Redesigning a nanobody against DnaJ homolog subfamily C member 13

The starting design is a 114-residue nanobody that sits with all three CDR loops against a patch of strands and loops on its target, DnaJ homolog subfamily C member 13 from Culex pipiens. Every structure and outcome here is a computer prediction, and none has been measured.

The target, possibly one domain of the full protein: MASATAASAASGARENVDLECFLVTKHSWKGKYKRIFSIGSTGVSTYNLDKFDLTNRWQYNEVVSVLPNKSGNTAYEFVLNLRKDKKVDTIKLSSEYRSEILTSLLKYYKEFSDKPKHITVRTGSA

The starting nanobody: QVQLVESGGGLVQAEGSLRLSCLVSGDTFSRAFLGWYRQAPGKQREFVARIVLDVFTEYADSVRGRFTISKDNSKKTLYLQMGSLQPEDTAVYYCRLGFTASYWGQGTQVTVSS

Co-folded model of the target and the binder:
Amino acid sequence: MASATAASAASGARENVDLECFLVTKHSWKGKYKRIFSIGSTGVSTYNLDKFDLTNRWQYNEVVSVLPNKSGNTAYEFVLNLRKDKKVDTIKLSSEYRSEILTSLLKYYKEFSDKPKHITVRTGSA
Amino acid sequence: QVQLVESGGGLVQAEGSLRLSCLVSGDTFSRAFLGWYRQAPGKQREFVARIVLDVFTEYADSVRGRFTISKDNSKKTLYLQMGSLQPEDTAVYYCRLGFTASYWGQGTQVTVSS
């Protein structure tokens, strides 16, 4: 059967559609925060749980790597390495769905990038 | 690619009930932002209900207590159970995948007569 679904923003700049979300914990120097981590059609986003306010957004061309944390006793942790305004930042997250997150991110990056840059997304240990 | 197909609309008398369905094809259903919106003639499309990660639901104040959003992940189907229907609920009801920008279905007409 042919597709019947239409994208709502076909005529303008491509808008991000949130496609898969996961509950994650963001680890920062100020503490630990629950977030919705969303993998979308143009990049990744985080939202708070209260009213789903956007807390962060990165385009796929800003993502350098998404890797499981290799620091031993850091089960469920993964690291998002980002380049924005010529600076590289690191965001540490954890989720019981880490493997699914990493797998889905690789899938959607490949699906939605016309000319994907090299990006490192790994679903397991080295 | 994502495809959304609504069904279950129709004509119903006031105080009646309907259940809308939205079949979602593609791989994203269980972890998507999913919701129902509606558009009455001459009005802007408005939020009705949303479900995120099976557990986080929101309802518009105008439908809280009367409508229930739910989903069946195995059937990739989103539902809206509408009870205590009133003429002001008359609208085209749309299934939505996404939050800021979205994929939309084509809509299903619900008409509530007095």

Numbering runs sequentially along each chain, not by an antibody scheme. In CDR1, Arg31 lies across the target's Glu20, Cys21, Phe22 and Tyr97, while Phe33 meets its Asp18, Cys21 and Tyr47. CDR2 sets Val52, Leu53 and Phe56 against a hydrophobic surface that includes the target's Leu23, Leu49 and Phe52. From CDR3, Phe99 reaches the target's Tyr47 and Phe52. Each design below is made from, and compared with, the best so far, called the parent.

The first replacement, E58M in CDR2, leaves predicted affinity about the same. Glu58 only grazes the target's Phe52, whereas methionine settles against the ring. The binder's Arg31 loses side-chain contact with the target's Cys21, which may offset that gain, and the parent stays.

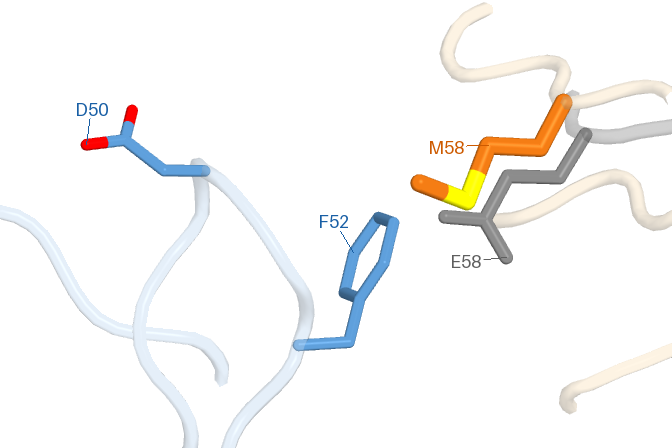
E58M beside the target's Asp50 and Phe52, with the old side chain in gray, the new one in orange and target residues in blue. Throughout, dashed lines are the polar contacts of just the one model drawn; the description keeps to bonds found in a majority of the models.

With A32F in CDR1 and F99W and S102A in CDR3, predicted affinity is lower. Ala32 sits just within reach of the target's Leu19 and Cys21, Phe99 already meets two target rings, and Ser102 has a backbone hydrogen bond to the target's Ser8. Larger rings may crowd the site, but there is no reliable pose to confirm it.

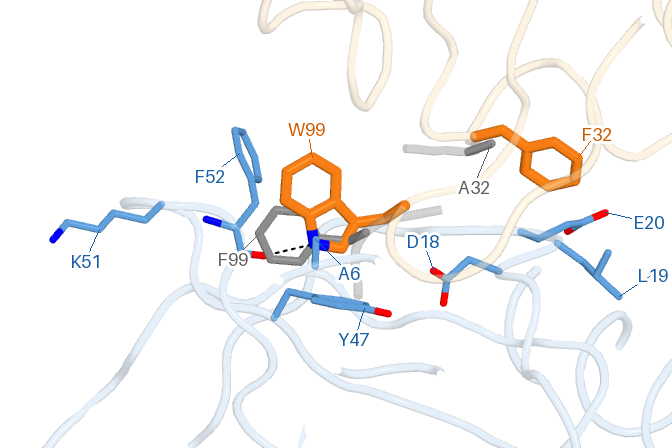
F99W and A32F among target residues including Leu19, Tyr47 and Phe52.

Combining F33K, F99I and A101Y makes predicted affinity much lower. Both phenylalanines that meet the target's Tyr47 are gone, and a bulky ring replaces the alanine beside its Glu15. A charge at the largely hydrophobic site of Phe33 is one suspect, though the pose is uncertain and the replacements cannot be separated.

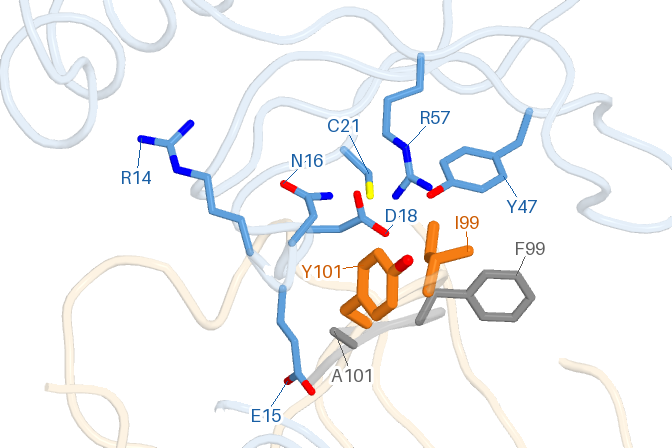
A101Y and F99I with target residues including Glu15, Asp18 and Tyr47.

Predicted affinity is essentially unchanged by T28H in CDR1. Threonine touches the target's Leu19, Glu20 and Tyr108; histidine keeps Leu19 and Tyr108 and hydrogen-bonds to the latter. The binder's Phe33 gains the target's Phe52, but its Asp27 loses a salt bridge to the target's Lys107, an apparently even trade.

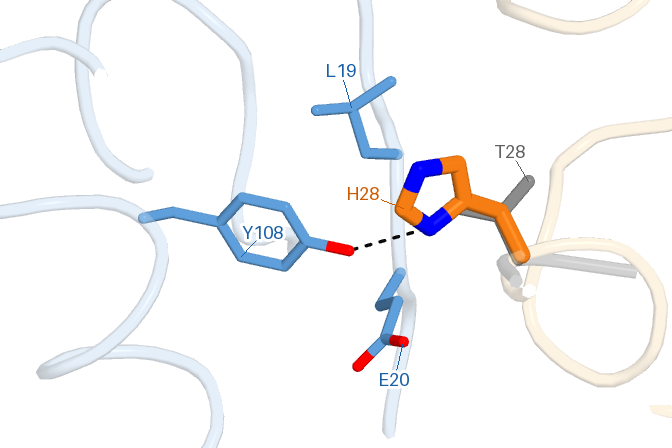
T28H beside the target's Leu19, Glu20 and Tyr108.

R31N, also in CDR1, gives lower predicted affinity. Arginine pairs its backbone with the target's Cys21 and lays its long side chain against Glu20, Phe22 and Tyr97 there. The variant cannot be placed with confidence, but asparagine is probably too short to cover that surface.

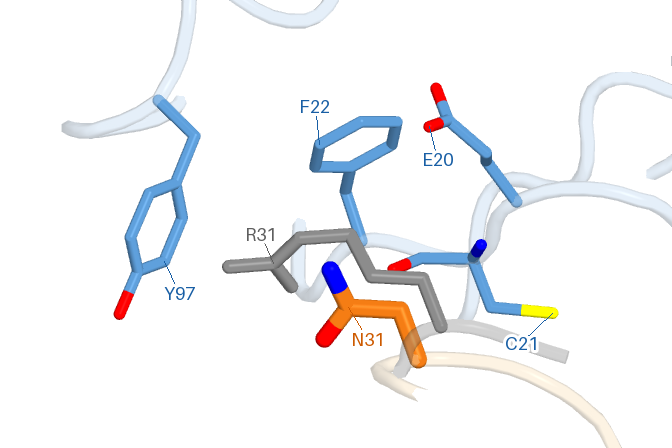
R31N with the target's Glu20, Cys21, Phe22 and Tyr97.

For R31A, predicted affinity is much lower. Again no dependable pose emerges. Alanine could in principle keep the backbone hydrogen bond, so the result suggests that arginine's side chain matters, through its reach, its charge near the target's Glu20, or both.

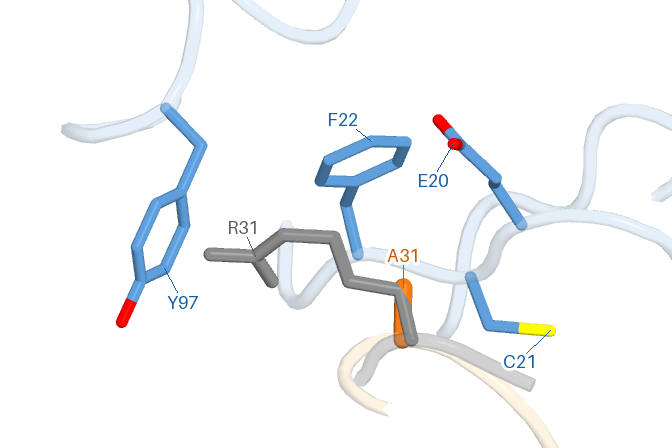
R31A with the target's Glu20, Cys21, Phe22 and Tyr97.

A design joining R31N to G98Y and A101N in CDR3 has much lower predicted affinity. In the parent, Gly98 skims the target's Asp18 and Ala101 rests on its Glu15. The drop exceeds that of R31N alone, so the CDR3 pair probably adds a cost, though the new contacts are unresolved.

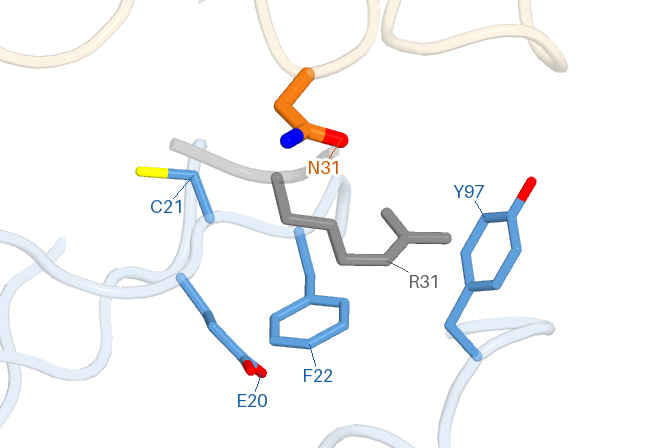
The R31N replacement of this design, near the target's Glu20, Cys21, Phe22 and Tyr97.

T28V, G98N and S102D together lower predicted affinity. Valine removes a hydroxyl beside the target's Tyr108, asparagine adds bulk near its Asp18, and aspartate brings negative charge toward an already acidic target loop. Without a trustworthy pose, any of these could be responsible.

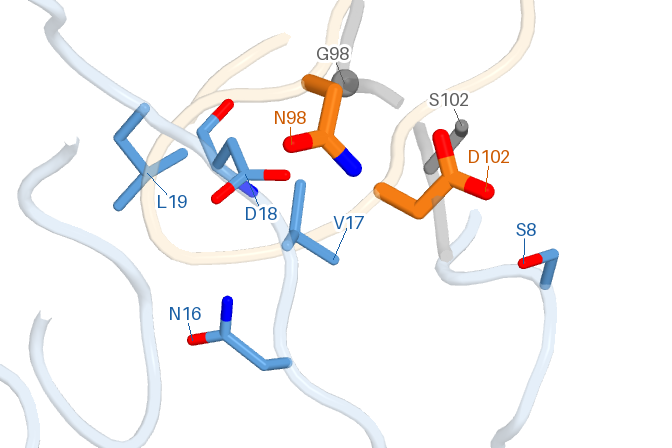
S102D and G98N laid onto the parent's pose, near the target's Ser8, Val17 and Asp18.

T28N leaves predicted affinity level with the parent's. Asparagine gives up the target's Leu19, keeps its Glu20 and hydrogen-bonds to its Tyr108. Other binder residues gain contact with the target's Ile36 and Phe52, to no net benefit. Like histidine, it suggests that position 28 accepts different polar side chains.

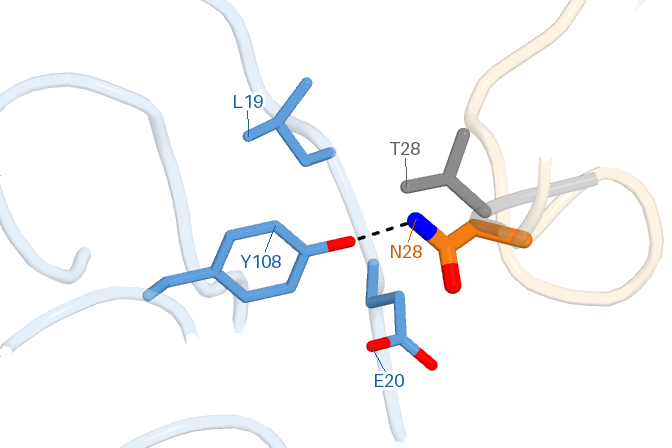
T28N beside the target's Leu19, Glu20 and Tyr108.

When T28F, V52I and A101S come together, predicted affinity is much lower. The original residues touch the target around Leu19, Phe52 and Glu15 respectively, so all three loops are altered at once. Added bulk at 28 or 52 may not fit, but the placement is too uncertain to tell.

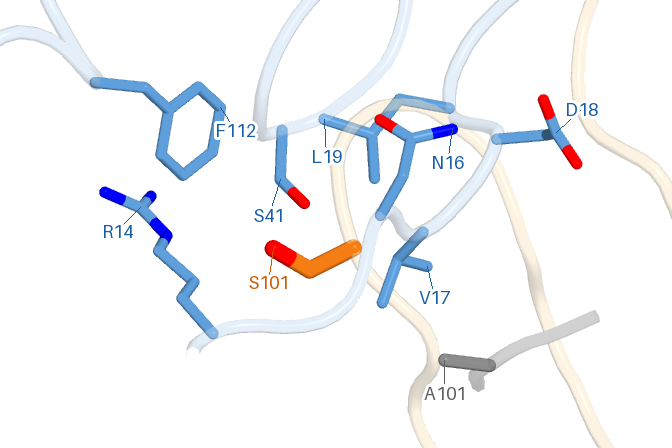
A101S laid onto the parent's pose, near the target's Arg14, Asn16 and Val17.

G98K alone yields much lower predicted affinity. Lysine might seem a good partner for the target's nearby Asp18, yet no convincing pose results. Every design that replaces Gly98 fares worse, which suggests that CDR3 needs glycine's small size or backbone freedom here.

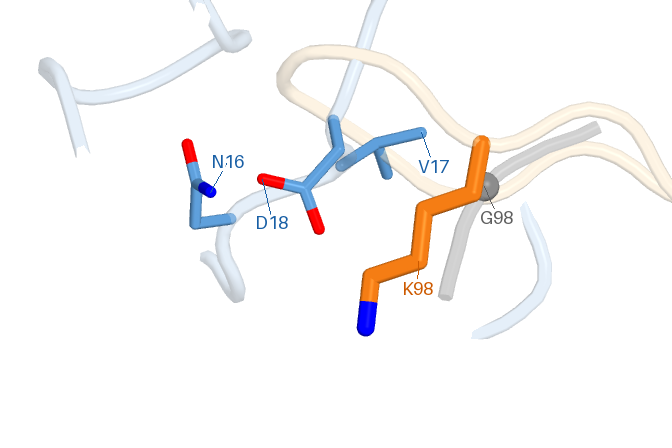
G98K laid onto the parent's pose, beside the target's Asn16, Val17 and Asp18.

With F56Y and E58M in CDR2 and F99L in CDR3, predicted affinity is much higher. The pose shifts, and Leu99 keeps the target's Tyr47 while releasing its Phe52. That ring now meets the binder's Tyr56, Met58, Phe33 and Arg50. Tyr56 also retains the target's Leu49, and Phe33 gains its Ile36. Enclosing Phe52 plausibly explains the gain, although E58M alone made no difference. This design becomes the parent.

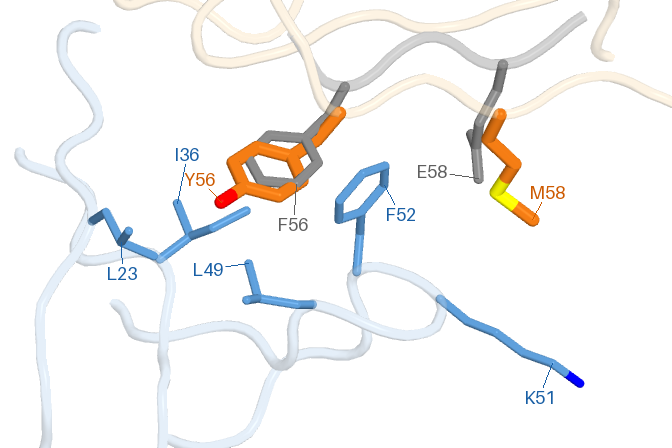
F56Y and E58M with the target's Leu23, Ile36, Leu49, Lys51 and Phe52.

On this new parent, D27W, R31L and R50W make predicted affinity much lower. They remove the salt bridge to the target's Lys107, the arginine spanning its Glu20 to Phe22, and the arginine beside its Phe52. No pose is reliable, and while the earlier results at position 31 implicate R31L, the tryptophans may also contribute.

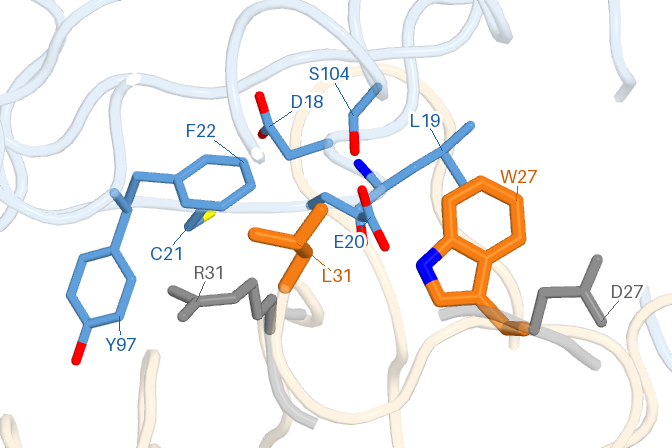
R31L and D27W laid onto the parent's pose, near target residues including Glu20, Phe22 and Tyr97.

L53F, L99K and S102D give a design with lower predicted affinity. Phe53 keeps leucine's contacts with the target's Cys21, Phe22 and Leu23 and adds Ile36. Lys99 keeps the target's Tyr47 and reaches its Phe52, hydrogen-bonding to that backbone. However, the pose shifts, Asp102 finds no steady partner, and the binder's Val52 leaves the target's Cys21. The new contacts may not repay the cost of bringing charges to the interface.

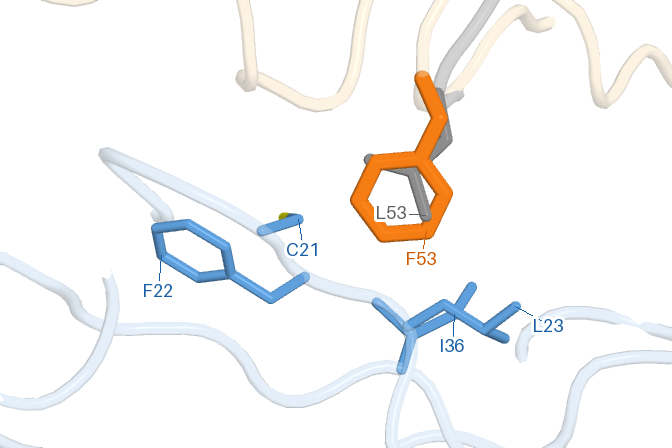
L53F against the target's Cys21, Phe22, Leu23 and Ile36.

After F33L in CDR1, predicted affinity is much lower. Phenylalanine bridges the target's Asp18, Cys21, Ile36, Tyr47 and Phe52, whereas leucine scarcely reaches Cys21. The pose moves, and the binder's Arg31 loses a hydrogen bond to that cysteine's backbone. The broad ring seems to fill a central space that leucine cannot.

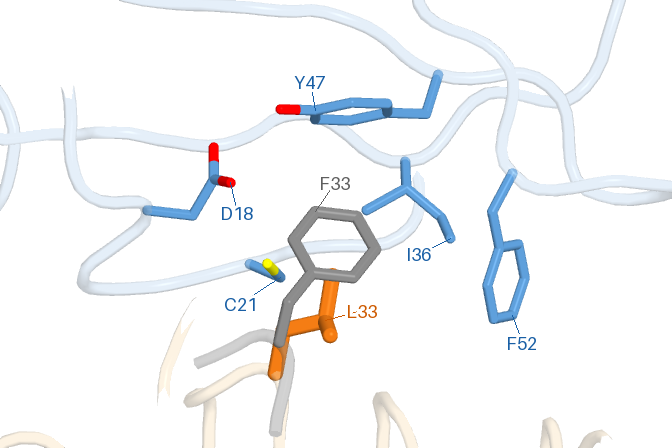
F33L among the target's Asp18, Cys21, Ile36, Tyr47 and Phe52.

L99F restores the starting residue, and predicted affinity is much lower. Phe99 regains the target's Phe52, but in the shifted pose the binder's Phe33 loses it, and the binder's Val52 loses the target's Cys21. This isolates Leu99 as important to the parent, probably because it leaves room for Phe33 to sit well.

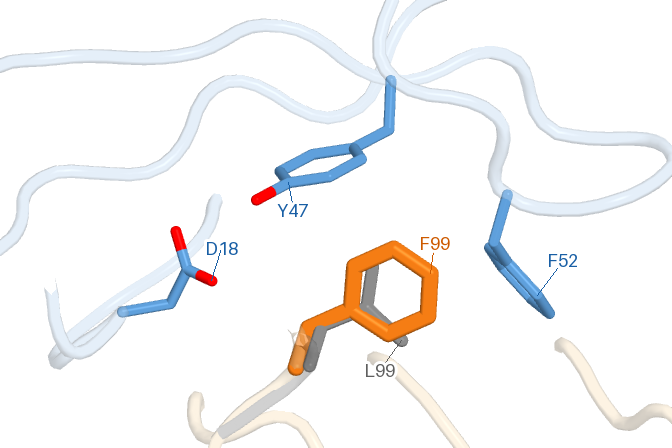
L99F beside the target's Asp18, Tyr47 and Phe52.

The CDR3 replacement A101V lowers predicted affinity. Valine keeps the target's Glu15 and adds its Val17, but the binder shifts and Phe33 again loses the target's Phe52. An extra contact at the edge appears to cost a more valuable one at the center.

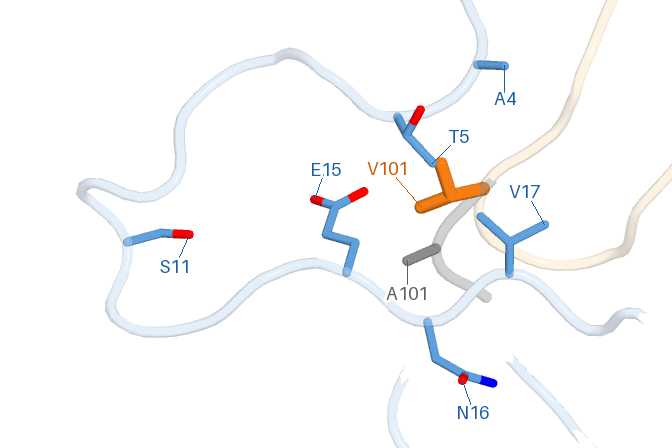
A101V near target residues including Glu15, Asn16 and Val17.

M58L in CDR2 brings higher predicted affinity. Leucine holds the target's Phe52, as methionine does, and also meets its Lys51. The pose adjusts, and the binder's Ala101 forms a backbone hydrogen bond with the target's Asn16. The branched side chain may fit this target loop more snugly, and it is carried forward.

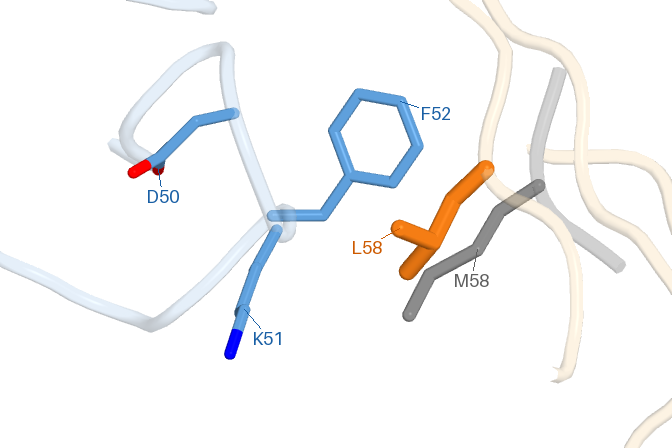
M58L with the target's Asp50, Lys51 and Phe52.

With S102G in CDR3, predicted affinity is higher, and the replacement is kept. Serine has no stable target contact in the parent, and glycine only brushes the target's Val17. The binder's Thr100 and Ala101 actually lose hydrogen bonds to the backbone of the target's Asn16. The contacts do not explain this gain, though glycine might ease strain in the loop.

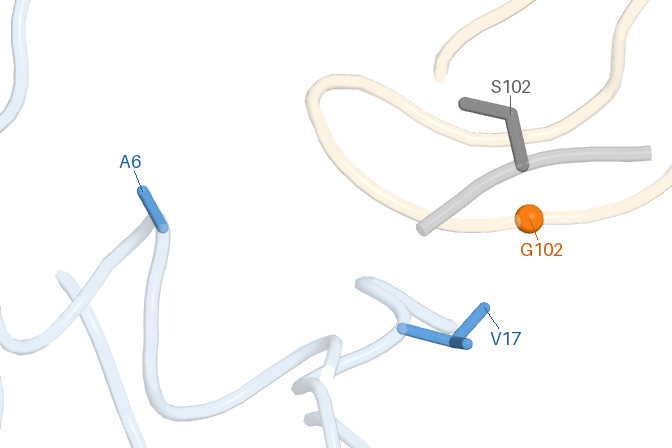
S102G near the target's Ala6 and Val17.

That design is the best overall. It differs from the start by F56Y, E58L, F99L and S102G, and has much higher predicted affinity and a confidently modelled interface.

Its sequence: QVQLVESGGGLVQAEGSLRLSCLVSGDTFSRAFLGWYRQAPGKQREFVARIVLDVYTLYADSVRGRFTISKDNSKKTLYLQMGSLQPEDTAVYYCRLGLTAGYWGQGTQVTVSS

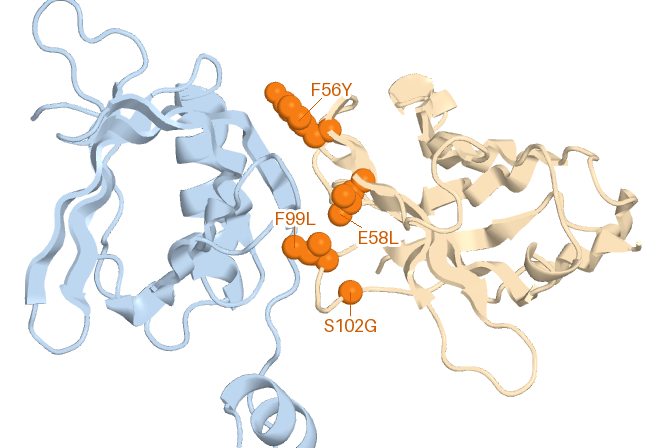
The whole final complex, with the target in pale blue, the binder in pale orange and side chains that differ from the start as orange spheres.

The predictions favor a binder that grips the target's strand from Glu20 to Leu23 and surrounds its Phe52. On the binder, that means a long arginine at 31 and a hydrophobic Leu53 along the strand, with an aromatic ring at 33 in the center. Arg50, Val52, Tyr56 and Leu58 close around the target's Phe52, while leucine suits position 99, against the target's Tyr47, better than phenylalanine does.

They also favor small CDR3 residues, with glycine at 98 and 102 and alanine at 101, whereas position 28 tolerates histidine or asparagine. The changes to avoid are shortening Arg31, shrinking Phe33, and adding bulk or charge to CDR3, especially where a new contact draws the binder's Phe33 away from the target's Phe52.